# Mutating a nanobody against ribosomal protein bS16

The target was small ribosomal subunit protein bS16 from Geobacter sp.

Target sequence: MAIKIRLARAGAKKKPFYQVVVADCRCRRDGRFIENVGTYDPNKNPAVYNLEEGKTLEWLGKGAQPTDTVKQILKKVGIWEKFVSPAA

Starting nanobody, numbered sequentially rather than by an antibody scheme: QLQLVESGGGLVQAGGSLRLSCTASGSSDYMGWFRQGPGKEREFVASIKWSDGTTYYADSVKGRFTISRDNAKNTLYLQMNSLKSEDTAVYYCAAYDFYRGRPSRFHWGKGTRVTVSS

This is the structural model for those sequences.
């Protein structure tokens, strides 16, 4: 069912750092995730995005649904365009 | 050059059924169906891992749609039952590989239109 690509907060106190993770939202009890596909560091100027393009595209092809926040990240780094480009 | 040719789209009444086909000119690790409704972004429908037949479905189509394959003909099928108006979209066949050392690439067909009238 719902395989999601979401942010998982890491880092300390008032210095947030995010992992971009693939998770099965049906098993919510312990917040487990299946795979890390990247990181997002908003503390840098400019912010730093590091995503595994191949892994991310594979999960999208298996039906993983990014959250709205992750979708915006995918658009910023160009991955979303590679996924949704129409056939000519 | 991998080529994908879809067929089987058309106009159907809600509650009806339709079967889509997609013939590929070569092999891929995965093949699947995606769709794009009016004013919407393309969304996943179903896919199948070609080597072992493992299937994946969007929640919105589980229990109504069945993806299948014919390995000998390199043909992918989508049986769509209990169709709803929200299933109206252009349906695209896709083929994609994610092997180490190969580029991540989606290959897309031209699409086949499915219209579900209420």
């Amino acid at each position: 069912m719902a395989i999601k690509i979401r942010l998982a907060r890491a880092g300390a106190k008032k210095k947030p750092f995010y992992q971009v993770v693939v998770a099965d939202c049906r098993c919510r009890r312990d917040g487990r995730f299946i795979e890390n596909v990247g990181t997002y560091d908003p503390n840098k100027n400019p912010a730093v995005y590091n995503l595994e393009e191949g892994k991310t595209l594979e999960w999208l092809g298996k039906g993983a649904q990014p959250t709205d926040t992750v979708k915006q990240i995918l658009k910023k780094v160009g991955i979303w365009e590679k996924f949704v480009s129409p056939a000519a | 050059q991998l080529q994908l040719v879809e067929s089987g789209g058309g106009l159907v009444q809600a509650g009806g059924s339709l079967r889509l086909s997609c013939t590929a000119s070569g092999s891929s690790d995965y093949m699947g169906w995606f769709r794009q409704g009016p004013g919407k972004e393309r969304e996943f429908v179903a896919s199948i891992k070609w080597s072992d037949g493992t299937t994946y479905y969007a929640d919105s189509v589980k229990g109504r749609f069945t993806i299948s394959r014919d390995n000998a003909k390199n043909t992918l099928y989508l049986q769509m039952n209990s169709l709803k108006s929200e299933d109206t979209a252009v349906y695209y066949c896709a083929a994609y590989d994610f092997y180490r050392g190969r580029p991540s690439r989606f290959h897309w067909g031209k699409g086949t239109r499915v219209t579900v009238s209420s």

All structures were predicted, and every effect came from comparing their computed interface scores, not from measurement.

## 1. Tyr30 to Lys and Phe106 to Asn

Mutating binder Tyr30 to Lys and Phe106 to Asn greatly reduced predicted binding. Tyr30 had rested against target Lys62, and Phe106 against target Leu57, Gly61 and Phe83. Without these rings, the nanobody could not be placed reliably. Asparagine probably suited that nonpolar patch poorly, and the new lysine may have repelled the target's, but the effects were not separated. The starting sequence remained the baseline.

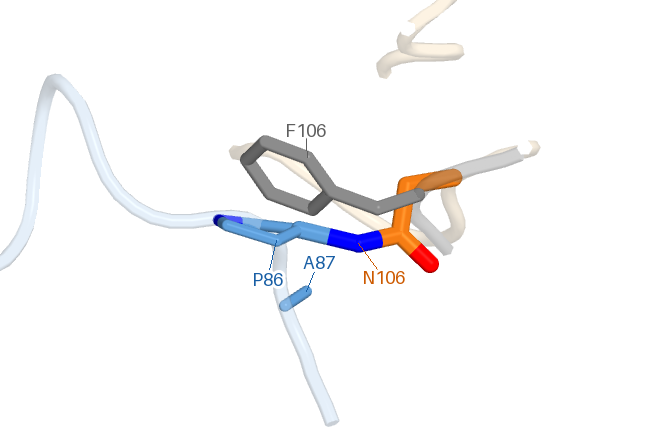
Phe106 to Asn, with the old binder laid onto the new pose, the old side chain gray, the new one orange, and target Pro86 and Ala87 blue. Only one of the repeated predictions is pictured each time, with dashes for its possible hydrogen bonds; the discussion ignores those that don't recur across predictions.

## 2. Lys49 to Asp and Phe98 to Arg

With Lys49 changed to Asp and Phe98 to Arg, predicted affinity rose. Position 49 made no consistent target contact in either form. Phe98 had touched target Leu57 and Glu58, whereas arginine kept only Glu58, whose negative charge plausibly suited it. Binder Tyr96 gained a hydrogen bond to the backbone of target Lys62, while binder Trp108 lost one to that of Ser85. Neither mutation could be credited alone, and both entered the baseline.

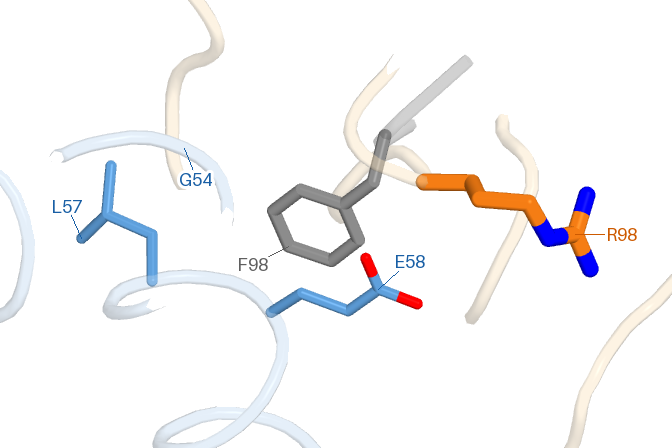
Phe98 to Arg beside target Gly54, Leu57 and Glu58.

## 3. Tyr99 to Glu

Tyr99 to Glu was disfavored by the calculation. Both residues touched target Gly54 and hydrogen-bonded through their backbone to target Glu58, but only tyrosine reached target Lys55. Losing the ring's surface while bringing another negative charge near Glu58 may explain the decline. Tyr99 was retained.

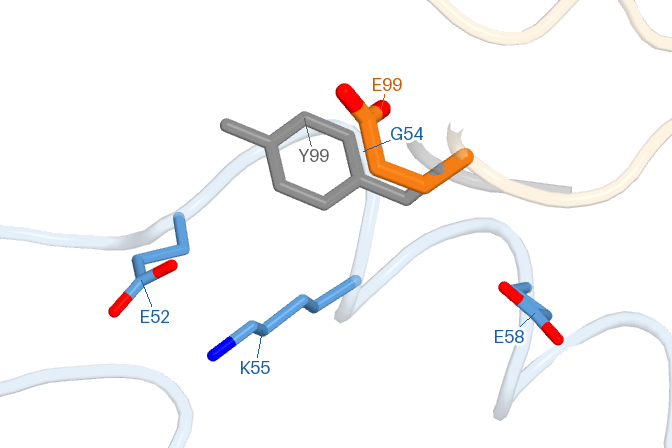
Tyr99 to Glu with target Glu52, Gly54, Lys55 and Glu58.

## 4. Ser104 to Trp

Changing Ser104 to Trp lowered predicted affinity. Serine had only grazed target Glu53, Gly54 and Leu57, whereas tryptophan lay against Leu57 and Glu58. However, binder Tyr96 and Arg98 both lost their packing against Glu58, suggesting that the bulky ring displaced useful neighbors. The baseline stood.

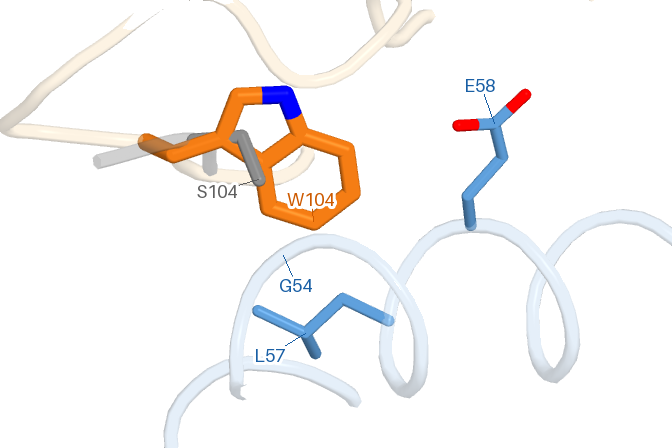
Ser104 to Trp near target Gly54, Leu57 and Glu58.

## 5. Asp97 to Asn and Pro103 to Tyr

The design combining Asp97 to Asn with Pro103 to Tyr was slightly inferior by the score. Position 97 only brushed target Glu58 in either form. Unlike proline, Tyr103 settled against target Glu53 and Leu57, but binder Tyr96 and Arg98 again lost their packing against Glu58. That exchange may have offset the new contacts, and the pair was not kept.

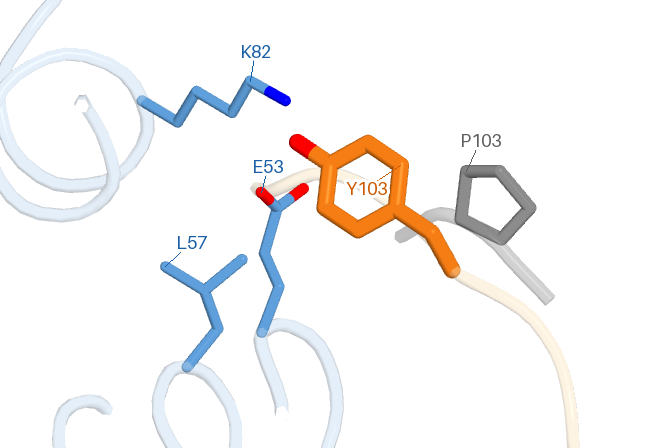
Pro103 to Tyr with target Glu53, Leu57 and Lys82.

## 6. Tyr30 to Arg

Mutation of Tyr30 to Arg reduced predicted binding. In the baseline, the tyrosine leaned on target Glu58 and hydrogen-bonded to it. With arginine, no dependable binding arrangement emerged. Repulsion from nearby target Lys62 was a possible cause, though no contacts could confirm it. The mutation was dropped.

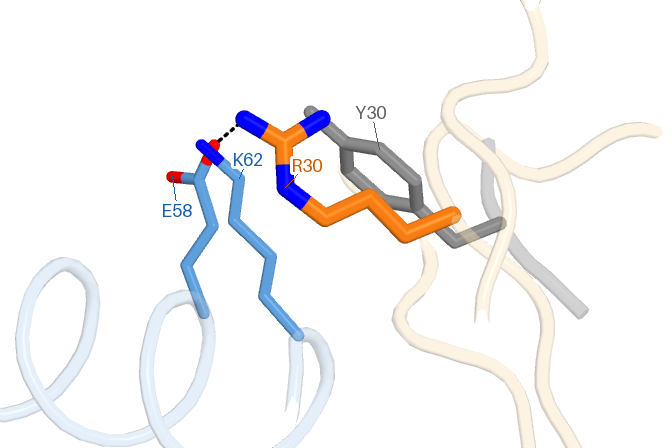
Tyr30 to Arg with target Glu58 and Lys62.

## 7. Tyr30 to Leu and Thr54 to Ile

Together, Tyr30 to Leu and Thr54 to Ile improved predicted binding. Leucine gave up the hydrogen bond to target Glu58 and nestled against target Gly61 and Lys62, where a compact nonpolar group could plausibly cover the backbone and the lysine's hydrocarbon stem. Binder Tyr96 moved its hydrogen bond from the backbone of target Gly61 to that of Gly54 and gained contact with Leu57. Binder position 54 had no persistent target contact before or after, although an indirect contribution remained possible. This design became the baseline.

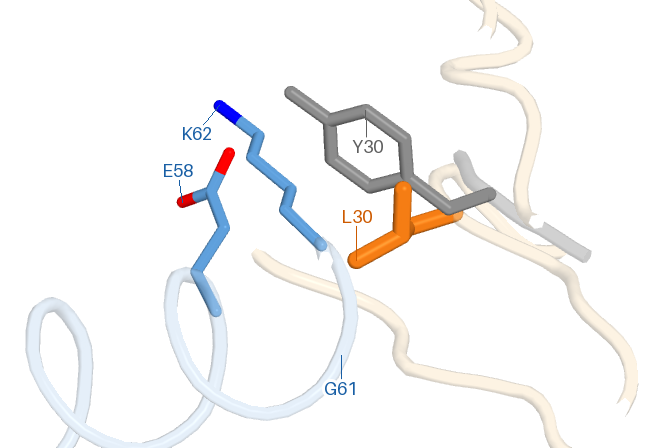
Tyr30 to Leu beside target Glu58, Gly61 and Lys62.

## 8. Tyr96 to Asn and Arg98 to Asn

When Tyr96 and Arg98 were both mutated to Asn, predicted affinity fell sharply. Besides its hydrogen bond, Tyr96 had covered target Leu57 and Glu58, while Arg98 had formed a salt bridge with Glu58. The mutant had no trustworthy modelled position, perhaps because short, neutral amides replaced neither the aromatic surface nor the charge. Both baseline residues stayed.

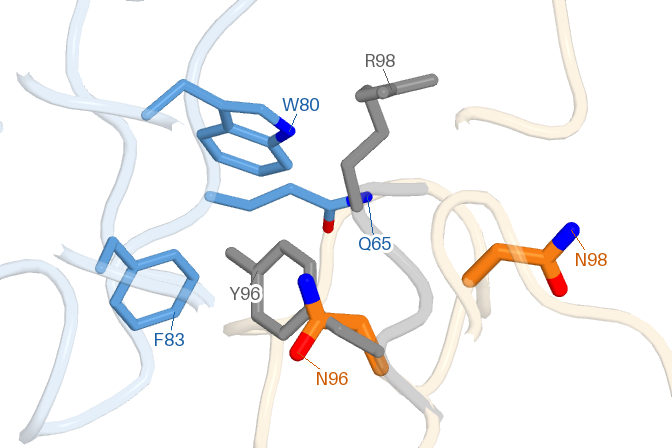
Tyr96 to Asn and Arg98 to Asn, with the old binder laid onto the new pose and target Gln65, Trp80 and Phe83 drawn.

## 9. Tyr56 to Asp and Arg105 to Phe

Pairing Tyr56 to Asp with Arg105 to Phe was strongly disfavored by the calculation. Tyr56 had lain against target Lys62, and Arg105 against target Lys82. Although aspartate might in principle attract a lysine, the new complex was too uncertain to interpret. Either lost contact could have mattered, and the design was discarded.

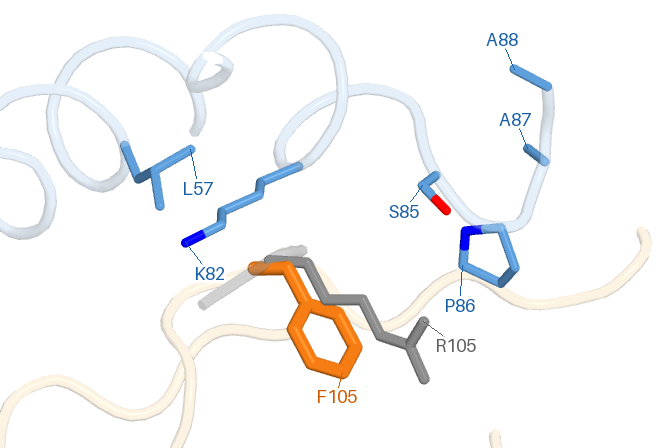
Arg105 to Phe with target Leu57, Lys82 and Ser85 through Ala88.

## 10. Leu30 to Gly and Ser104 to Asn

Leu30 to Gly with Ser104 to Asn scored as inferior to the baseline. Glycine, lacking a side chain, lost the contacts with target Gly61 and Lys62. Asn104 hydrogen-bonded to the backbone of target Gly54, but the nanobody shifted, and its Ser47 lost a hydrogen bond to the backbone of Gly61. The gains apparently did not repay the losses, and neither mutation was kept.

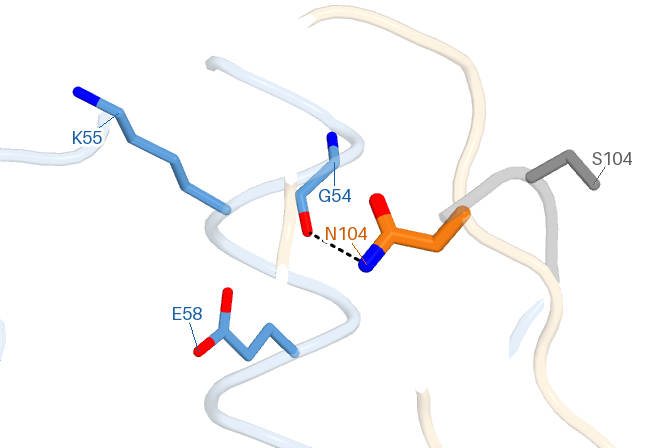
Ser104 to Asn near target Gly54, Lys55 and Glu58, with the old binder laid onto the new pose.

## 11. Arg105 to Glu and Phe106 to Asp

Changing Arg105 to Glu and Phe106 to Asp caused a large fall in predicted affinity. Arg105 had touched target Lys82, while Phe106 had shared a backbone-to-backbone hydrogen bond with it and covered target Leu57, Gly61 and Phe83. As in design 1, which also made position 106 polar, no reliable complex emerged. Burying a carboxylate on this patch would probably be costly, although Phe106 was never mutated alone. The baseline was retained.

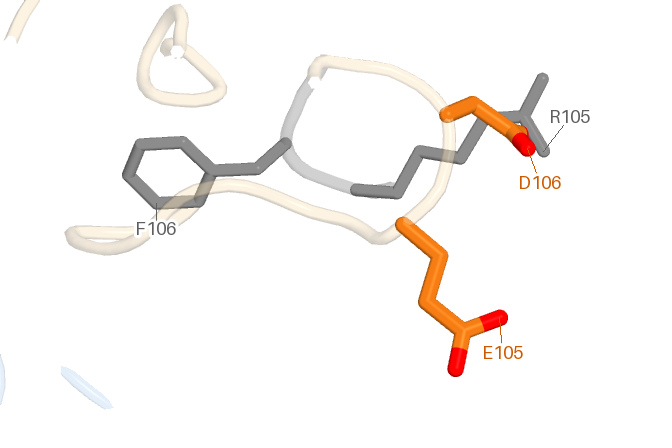
Arg105 to Glu and Phe106 to Asp, with the old binder laid onto the new pose and no target residue close enough to draw.

## 12. Asp97 to Asn

On its own, Asp97 to Asn improved predicted binding and joined the baseline. The mutation removed a negative charge between binder Tyr96 and Arg98, but neither form held a stable target contact, so the contacts did not explain the gain. The result hinted that Tyr103 had been the liability in design 5, although the baseline had since changed.

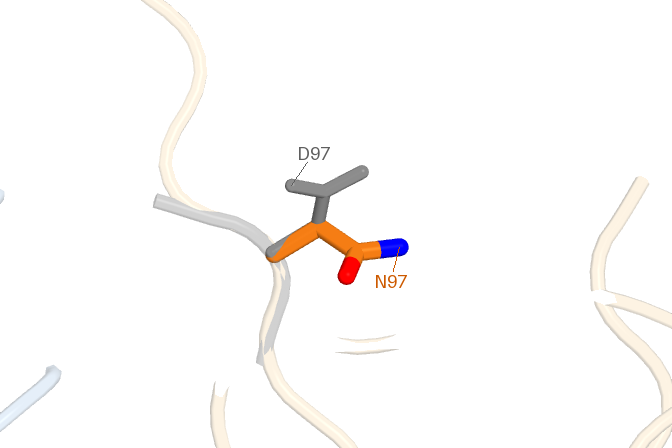
Asp97 to Asn, with no target residue near enough to show.

## 13. Arg98 to Asn

The single mutation Arg98 to Asn lowered predicted affinity. Arginine had lain along target Glu58 and formed a salt bridge with it, whereas asparagine offered only a hydrogen bond. The long, charged side chain therefore seemed worthwhile despite its closeness to positive target Lys62. Arg98 stayed in the baseline.

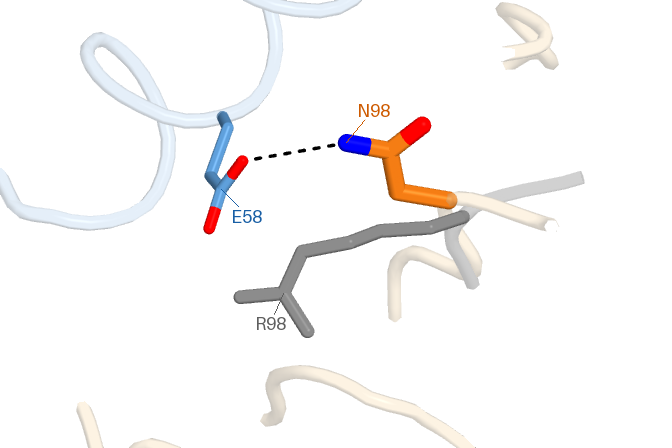
Arg98 to Asn beside target Glu58.

## 14. Tyr56 to Gly and Arg105 to Tyr

With Tyr56 mutated to Gly and Arg105 to Tyr, predicted binding was reduced. Glycine lost the contact with target Lys62. Position 105 left target Lys82 for Ala87, touching it and hydrogen-bonding to its backbone, and binder Glu41 lost its salt bridge to target Lys71. A hold on the target's tail may have been a poor substitute for these helix contacts. Neither mutation was adopted.

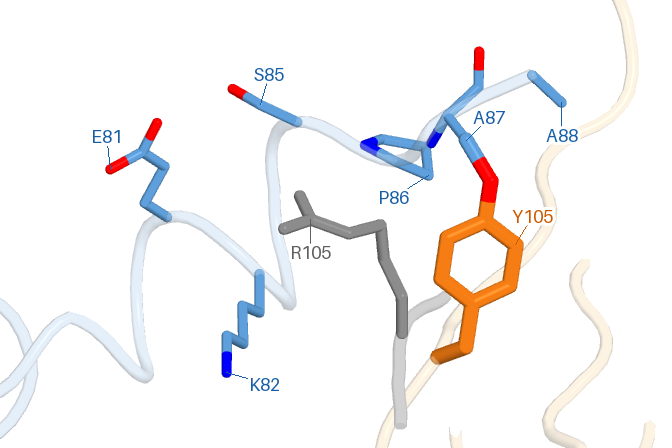
Arg105 to Tyr with target Glu81, Lys82 and Ser85 through Ala88.

## The final design and what the predictions favored

Design 12 was the best overall, carrying Tyr30 to Leu, Lys49 to Asp, Thr54 to Ile, Asp97 to Asn and Phe98 to Arg. It was far superior to the start by the score, although its interface was predicted with only moderate confidence.

Final sequence: QLQLVESGGGLVQAGGSLRLSCTASGSSDLMGWFRQGPGKEREFVASIDWSDGITYYADSVKGRFTISRDNAKNTLYLQMNSLKSEDTAVYYCAAYNRYRGRPSRFHWGKGTRVTVSS

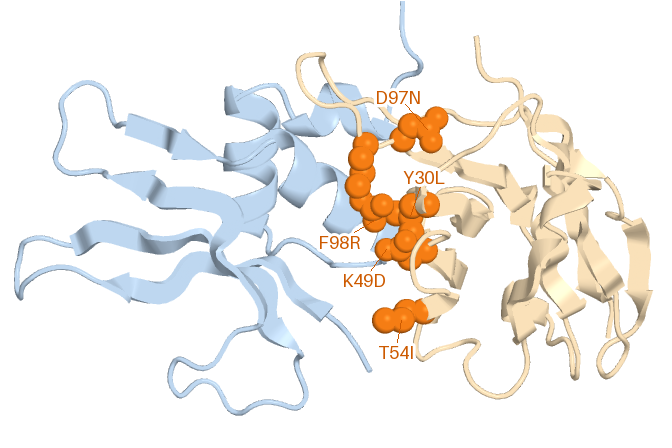
The final complex, with the target pale blue, the binder pale orange and side chains that differ from the start as orange spheres.

The predictions favored a binder that covered the helical surface from target Gly54 to Lys62, together with Lys82 and Phe83. On the binder, this meant aromatic rings at 106 for the nonpolar patch, at 96 for target Leu57 and Glu58, and at 56 for target Lys62. It also meant a compact hydrophobic residue at 30 and arginine at 105. These preferences rested largely on paired mutations. Single mutations supported a long, positive side chain at 98 opposite target Glu58, neutral asparagine over aspartate at 97, and tyrosine over glutamate at 99.

The calculations disfavored designs with a positive charge or glycine at binder position 30, or with small or charged replacements for the rings at 56, 96 and 106. They also disfavored designs adding bulky rings at 104 or, slightly, at 103, where new contacts came at the expense of existing ones with target Glu58.